The binder, a nanobody, covers a mostly helical surface of the head-tail connector protein from Planococcaceae. Acidic side chains run across this surface, and the loops beside the helices present two phenylalanines and a tyrosine. The structures and the changes in binding described here all come from computation, with nothing measured.

Target sequence: MPSIEQVRKDLRVSSNAFDDEIESLMAAARADLKSSGVSAEKVDATTNTDPLIDRAIRIYCKAEYGFDNPEAPRFRESYQMLKDHLCLAGDYREQSVE

Starting nanobody sequence: QVQLQESGGGLVQAGGSLRLSCAASGSTYSFSIMGWYRQAPGKEREFVAGISSSGGEEYADSVKGRFTISRDNDTVYLQMNSLKPEDTAVYYCAAYLRSYSGAGRSKTYWGQGTQVTVSS

Predicted complex (target, then binder):
Amino acid sequence: MPSIEQVRKDLRVSSNAFDDEIESLMAAARADLKSSGVSAEKVDATTNTDPLIDRAIRIYCKAEYGFDNPEAPRFRESYQMLKDHLCLAGDYREQSVE
Amino acid sequence: QVQLQESGGGLVQAGGSLRLSCAASGSTYSFSIMGWYRQAPGKEREFVAGISSSGGEEYADSVKGRFTISRDNDTVYLQMNSLKPEDTAVYYCAAYLRSYSGAGRSKTYWGQGTQVTVSS
């Protein structure tokens, strides 16, 4: 997952006053990726993170964070496209549990 | 239906004070962030102050030390002290409802605005 510092930069937020809301959005993105079949290990990784999964979480936050976000539909479209790719690629799929 | 009811605007002399209120209703969930924007004639709408459901506060630099945001559930307040003529604007309440799942969408709701006029 991306660092909260990186996500603040993406959102053009200069303080940590709303970090709890940003963290909640990051958690929602991770939950959506996992429920769609993306590897939980890769989604929740804090080290050796996957660049495409990190990008998906960052795009989700750009789509869903804050007031007055006229670009939200564009970012939502981009997130969906990237999620669809991650769900179809074998290297990213969650292993079946017995 | 989400509804935002604003009150407290008006005419005040420079150096005076006003308190804005905005009551939000119609949501099953608490709003993640509530806040205030303002727009003066011929200018872009600008952020004034915001407060999260956990109490984190953010202010525009132009109002720090003079304005205080507070919140009681889904009612947000803006205490405006030491008002200046440059604070003259329509003030809009905003309520941000975060998606609680990745499949859901966040939504921002806006009030109709309340006029604040600061005379010298």

Residues are numbered sequentially along each chain, with no antibody numbering scheme. Each step makes one or two replacements in the parent, the best design so far, and is compared with it.

## Step 1: Gly102 and Ala103

Changing the binder's Gly102 to Pro and Ala103 to Gly, both in CDR3, leaves predicted affinity about the same. Gly102 only grazes the target's Ala28, Asp32 and Tyr60, whereas the proline rests against Ala31 and Asp32. Position 103 trades a faint contact with Asp32 for a backbone hydrogen bond to Ala28, and the binder's Gly104 gains one to Tyr60. The added contacts bring no net benefit, and the parent stays.

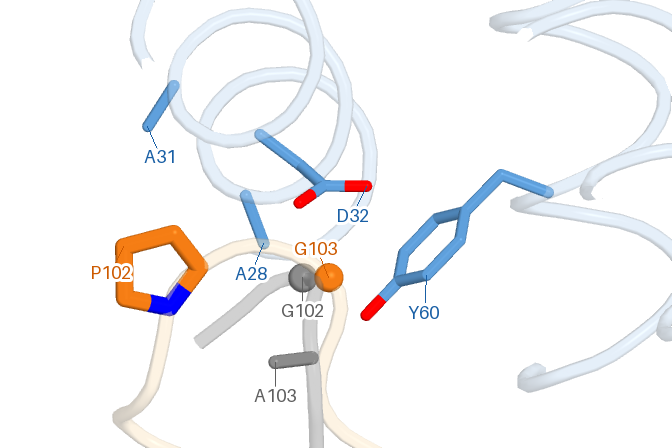
Gly102 to Pro and Ala103 to Gly beside target Ala28, Ala31, Asp32 and Tyr60, with old side chains gray, new ones orange and target residues blue. Throughout, dashed lines are the polar contacts of just the one model drawn; only those that persist from model to model count as bonds in the text.

## Step 2: Ser52 and Gly102

With Ser52 to Gly in CDR2 and Gly102 to Ser in CDR3, the design is expected to be a much weaker binder. In the parent, Ser52 lies against the target's Phe18, while Gly102 hardly reaches the surface. The variant cannot be placed reliably on the target, so there are no new contacts to inspect, and neither replacement can be singled out.

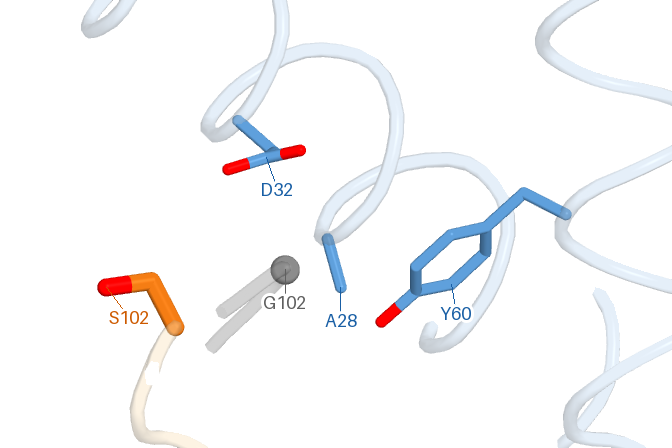
Gly102 to Ser near target Ala28, Asp32 and Tyr60, with the variant overlaid on the parent's pose.

## Step 3: Arg105 and Ser106

Predicted affinity decreases sharply when the CDR3 neighbours change from Arg105 to Gln and Ser106 to Gln. Arg105 sits against the target's Arg76, an awkward pairing of positive charges. Ser106 hydrogen bonds to both the side chain and backbone of the target's Glu64, and its own backbone bonds to Glu64 and Arg76. No dependable complex emerges for the variant. A glutamine may be too long for the serine's close network, though the change at 105 could also be responsible.

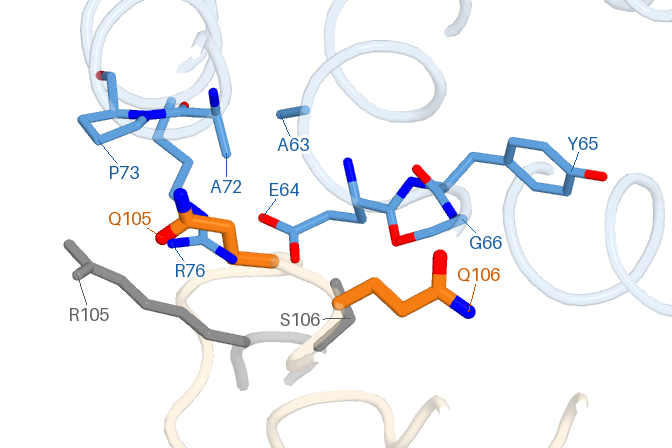
Ser106 to Gln and Arg105 to Gln, overlaid on the parent's pose, among target residues including Glu64, Tyr65 and Arg76.

## Step 4: Ser52 and Gly102

Pairing Ser52 to Gly with Gly102 to Pro gives a poorer predicted binder. The proline again meets the target's Ala31 and Asp32, but Gly52 keeps little of the contact with Phe18. The binder's Thr108 picks up Asp68, while its Arg98 loses a salt bridge to Glu21 and its Trp110 leaves Phe67. Those losses may outweigh the gains, and the parent is unchanged.

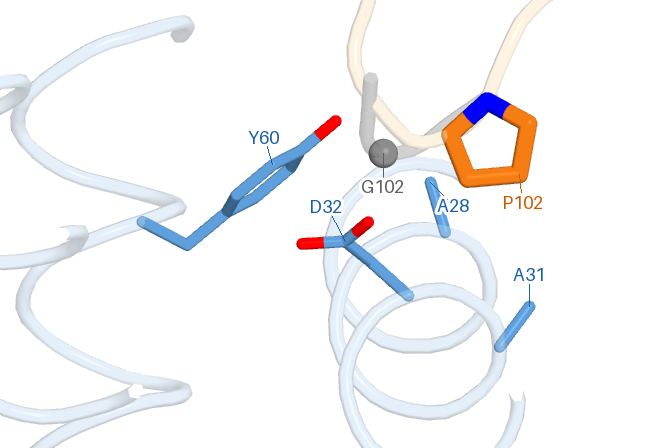
Gly102 to Pro beside target Ala28, Ala31, Asp32 and Tyr60.

## Step 5: Ser32 and Gly50

Ser32 to Asp in CDR1, together with Gly50 to Leu in CDR2, is expected to hurt badly. The original residues just brush the target's Glu21 and Phe18, respectively, and the variant finds no convincing position on the target. An aspartate could repel Glu21, and a leucine could crowd Phe18, but the pair does not separate these possibilities.

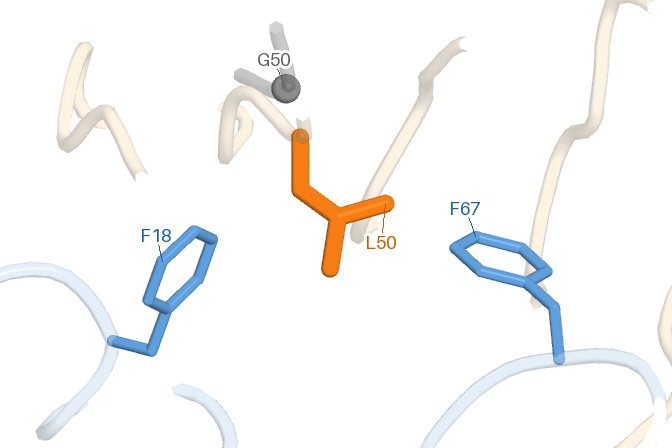
Gly50 to Leu near target Phe18 and Phe67.

## Step 6: Tyr96 and Gly102

The design carrying Tyr96 to Trp and Gly102 to Ala, both in CDR3, underperforms in silico. Tyr96 lies along the target's Glu64, Tyr65, Gly66 and Phe67 and hydrogen bonds to the Glu64 backbone. Tryptophan keeps that bond and reaches Glu21 and Leu25, while Ala102 meets Ala31 and Asp32. The binder's Glu58 gains a hydrogen bond to Ser14, but its Ser54 loses one to Asp20 and its Arg98 loses the Glu21 salt bridge. The larger ring may gain its packing at the expense of nearby polar contacts.

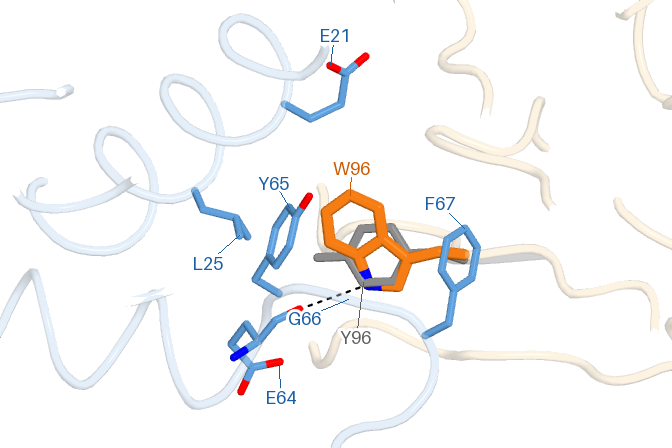
Tyr96 to Trp among target Glu21, Leu25, Glu64, Tyr65, Gly66 and Phe67.

## Step 7: Gly102

On its own, Gly102 to His is expected to give a weaker binder. Histidine presses against the target's Ala31 and Asp32, where glycine makes only glancing contact. These contacts do not explain the decline, but they show that filling this space is not enough. The starting design remains the parent.

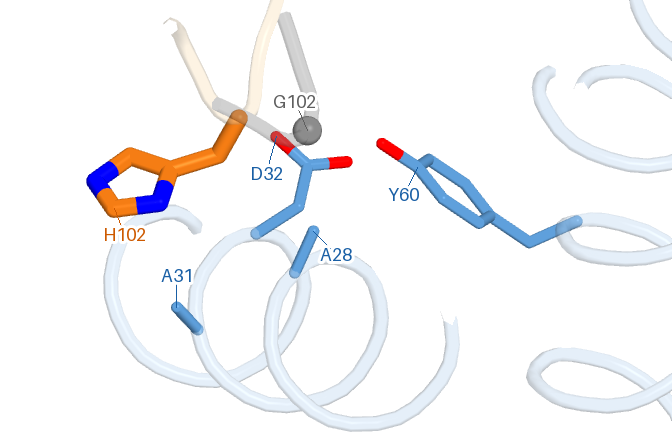
Gly102 to His beside target Ala28, Ala31, Asp32 and Tyr60.

## Step 8: Ser32

Predicted affinity increases with Ser32 to Arg in CDR1. Serine scarcely reaches the target's Glu21, whereas arginine lies against it, forms a salt bridge and hydrogen bonds to Ser24. Hydrogen bonds also appear from the binder's Ser52 to Asp20, Arg98 to Ser24 and the Ala103 backbone to Tyr60, although Trp110 loses touch with Phe67. A long, positive side chain appears well matched to this acidic stretch of helix. This design becomes the parent.

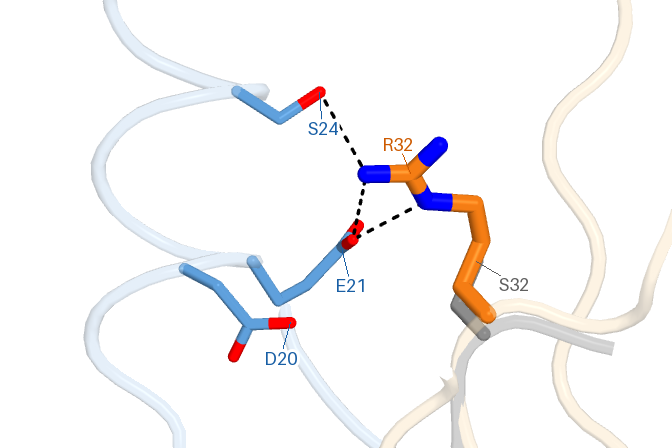
Ser32 to Arg beside target Asp20, Glu21 and Ser24.

## Step 9: Tyr96

Tyr96 to Trp, now made alone, yields a far poorer predicted binder. In this parent the tyrosine hydrogen bonds to the target's Glu21 as well as the Glu64 backbone, and it lies against Gly66 and Phe67. The variant has no trustworthy pose. Tryptophan is bulkier and lacks the hydroxyl, so it probably cannot reproduce this combination of fit and hydrogen bonding.

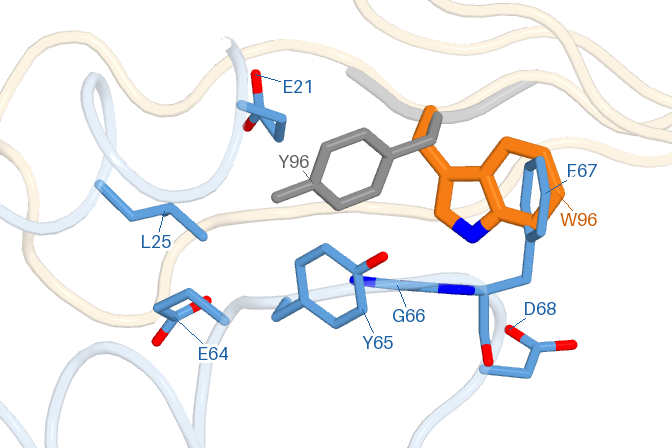
Tyr96 to Trp, overlaid on the parent's pose, near target Glu21, Leu25 and the stretch from Glu64 to Asp68.

## Step 10: Ser52 and Arg98

Combining Ser52 to Gly with Arg98 to Leu in CDR3 is expected to hurt severely, and the variant's placement is uncertain. In the parent, Ser52 contacts the target's Phe18 and hydrogen bonds to Asp20. Arg98 forms a salt bridge with Glu21, bonds to Ser24 and lies along Leu25. Leucine can supply nonpolar contact but neither polar interaction, a plausible cause that is not tested separately.

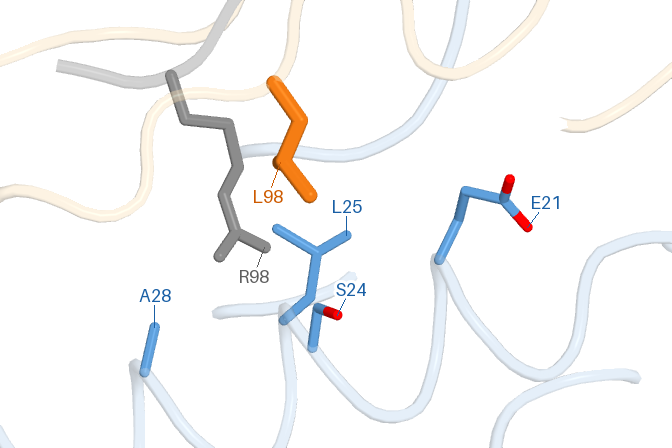
Arg98 to Leu beside target Glu21, Ser24, Leu25 and Ala28.

## Step 11: Glu58 and Arg105

Glu58 to Lys in CDR2 plus Arg105 to Gln underperforms by a wide margin in silico. Glu58 hydrogen bonds to the target's Ser15 and rests on Phe18, while Arg105 contacts Glu64 and Arg76. The variant settles into no reliable pose. Lysine cannot accept a hydrogen bond as glutamate does, but Gln105 also appears in the poor result of step 3, so either may be at fault.

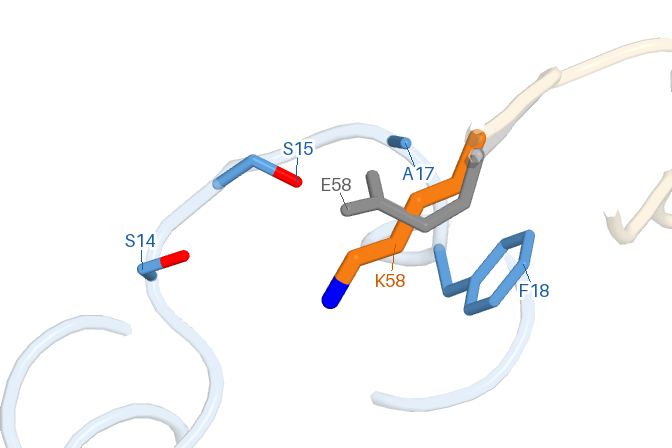
Glu58 to Lys near target Ser14, Ser15, Ala17 and Phe18.

## Step 12: Ser99 and Gly102

With Ser99 to Pro and Gly102 to Pro in CDR3, the design is expected to be a stronger binder. Neither original residue holds a consistent contact in this parent, and Pro99 makes none either. Pro102 sits against the target's Ala28, Ala31 and Asp32, and its backbone hydrogen bonds to Tyr60, while the binder's Ala103 and Gly104 lose their bonds to that tyrosine. Prolines restrict the backbone and may hold the loop in a suitable shape. Since Pro102 brings no predicted gain in steps 1 and 4, the benefit may depend on Pro99 or Arg32. Both prolines are carried forward.

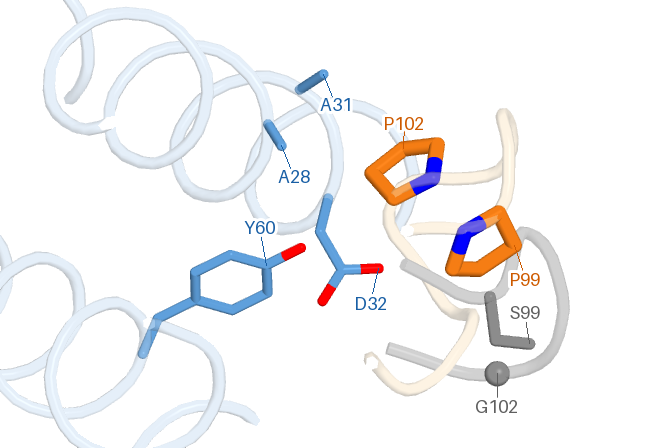
Gly102 to Pro and Ser99 to Pro with target Ala28, Ala31, Asp32 and Tyr60, the old binder overlaid on the new pose.

## Step 13: Arg32 and Gly35

Arg32 to Lys and Gly35 to Asp, both in CDR1, bring a large decrease in predicted affinity. Arg32 holds a salt bridge to the target's Glu21, and Gly35 lies just within reach of Phe67. No credible complex is obtained for the variant. Lysine preserves the charge but offers fewer hydrogen bonds, and aspartate would put a charge beside a hydrophobic ring, so both could contribute.

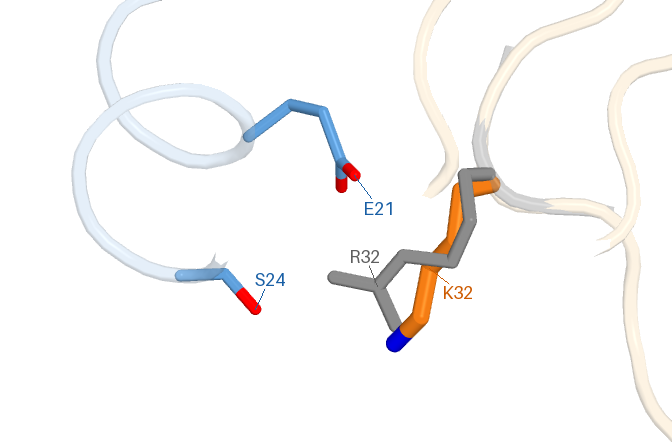
Arg32 to Lys near target Glu21 and Ser24, with the variant overlaid on the parent's pose.

## Step 14: Ser52 and Arg105

Ser52 to Gly with Arg105 to His outperforms the parent in silico. Gly52 retains only a trace of the contact with the target's Phe18. Histidine, usually uncharged, removes the like-charge pairing with Arg76, and it both packs against and hydrogen bonds to Glu64 and Arg76. Its ring can donate and accept, which suits an adjacent acid and base. His105 is the likelier source of the gain, since the earlier Gly52 variants all fare worse, but it is not isolated. Both replacements enter the parent.

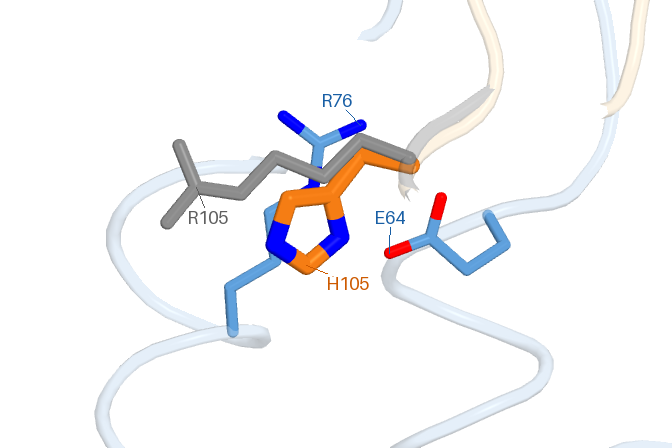
Arg105 to His beside target Glu64 and Arg76.

## Step 15: Ile33 and Ser53

Replacing Ile33 with Trp in CDR1 and Ser53 with Arg in CDR2 makes a much poorer predicted binder. Ile33 nestles among the target's Phe18, Tyr65 and Phe67, while Ser53 skims Asp20. The variant's position on the target is unresolved. Arginine might seem suited to Asp20, and tryptophan may overfill the aromatic cluster, but their separate effects are unknown.

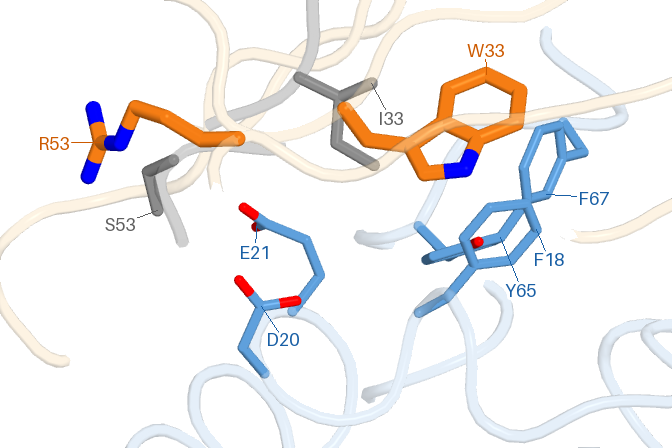
Ile33 to Trp and Ser53 to Arg near target Phe18, Asp20, Glu21, Tyr65 and Phe67.

## Step 16: Glu57 and Tyr96

Predicted affinity decreases steeply with Glu57 to Thr in CDR2 and Tyr96 to Trp. Position 57 only grazes the target's Ala17 in either form. Trp96 keeps the bond to the Glu64 backbone and adds contact with Leu25, but loses the tyrosine's hydrogen bond to Glu21. The binder's Ile33 and Ser53 gain contacts with Glu21, while its Arg98 loses the Glu21 salt bridge and its packing and backbone bond at Ser24. As in step 6, the larger ring seems to disturb Arg98, and the parent is retained.

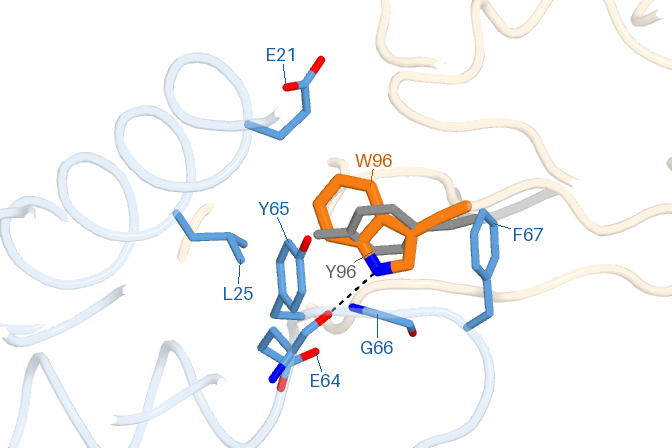
Tyr96 to Trp among target Glu21, Leu25, Glu64, Tyr65, Gly66 and Phe67.

## What this target wants

The best design comes from step 14 and carries Ser32 to Arg, Ser52 to Gly, Ser99 to Pro, Gly102 to Pro and Arg105 to His. It is a far better predicted binder than the starting nanobody, and its interface is modelled with confidence.

Final sequence: QVQLQESGGGLVQAGGSLRLSCAASGSTYSFRIMGWYRQAPGKEREFVAGIGSSGGEEYADSVKGRFTISRDNDTVYLQMNSLKPEDTAVYYCAAYLRPYSPAGHSKTYWGQGTQVTVSS

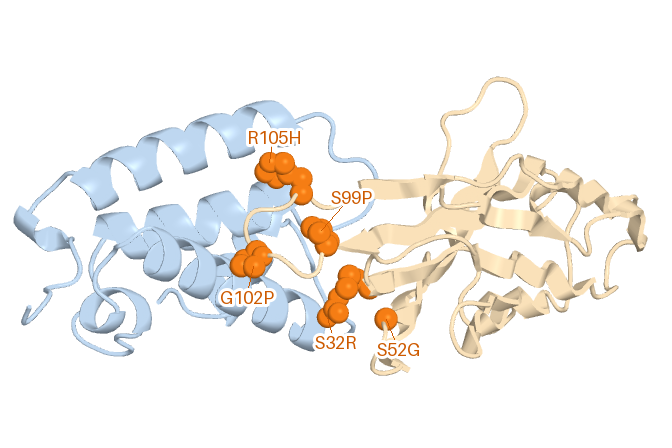
The final complex, with the target pale blue, the binder pale orange and the side chains that differ from the start as orange spheres.

The predictions favor long, positive side chains at the target's Glu21 and Ser24, supplied by the binder's Arg32 and Arg98, with Tyr96 linking Glu21 to the Glu64 backbone. The target's Phe18, Tyr65 and Phe67 are covered by nonpolar surface from the binder's Ile33, Tyr37, Ala94 and Tyr96. At the target's Glu64 and Arg76, the favored partners are compact hydrogen-bonding residues, His105 and Ser106. Pro102, accompanied by Pro99, fits the shallow patch at the target's Ala28, Ala31 and Tyr60. Around the rim, the binder's Ser54 bonds to Asp20, Glu58 to Ser15, and Thr108 and Trp110 to Asp68.

The clearest replacements to avoid are Trp at binder position 96 and His at 102, each predicted to hurt on its own. Evidence from paired replacements also cautions against acids at 32 or 35, extra bulk at 33, 50 or 106, glutamine at 105, and removing the charge at 98 or reversing it at 58. Across these models, added contact is a poor trade when the polar network around the target's Glu21 is disrupted.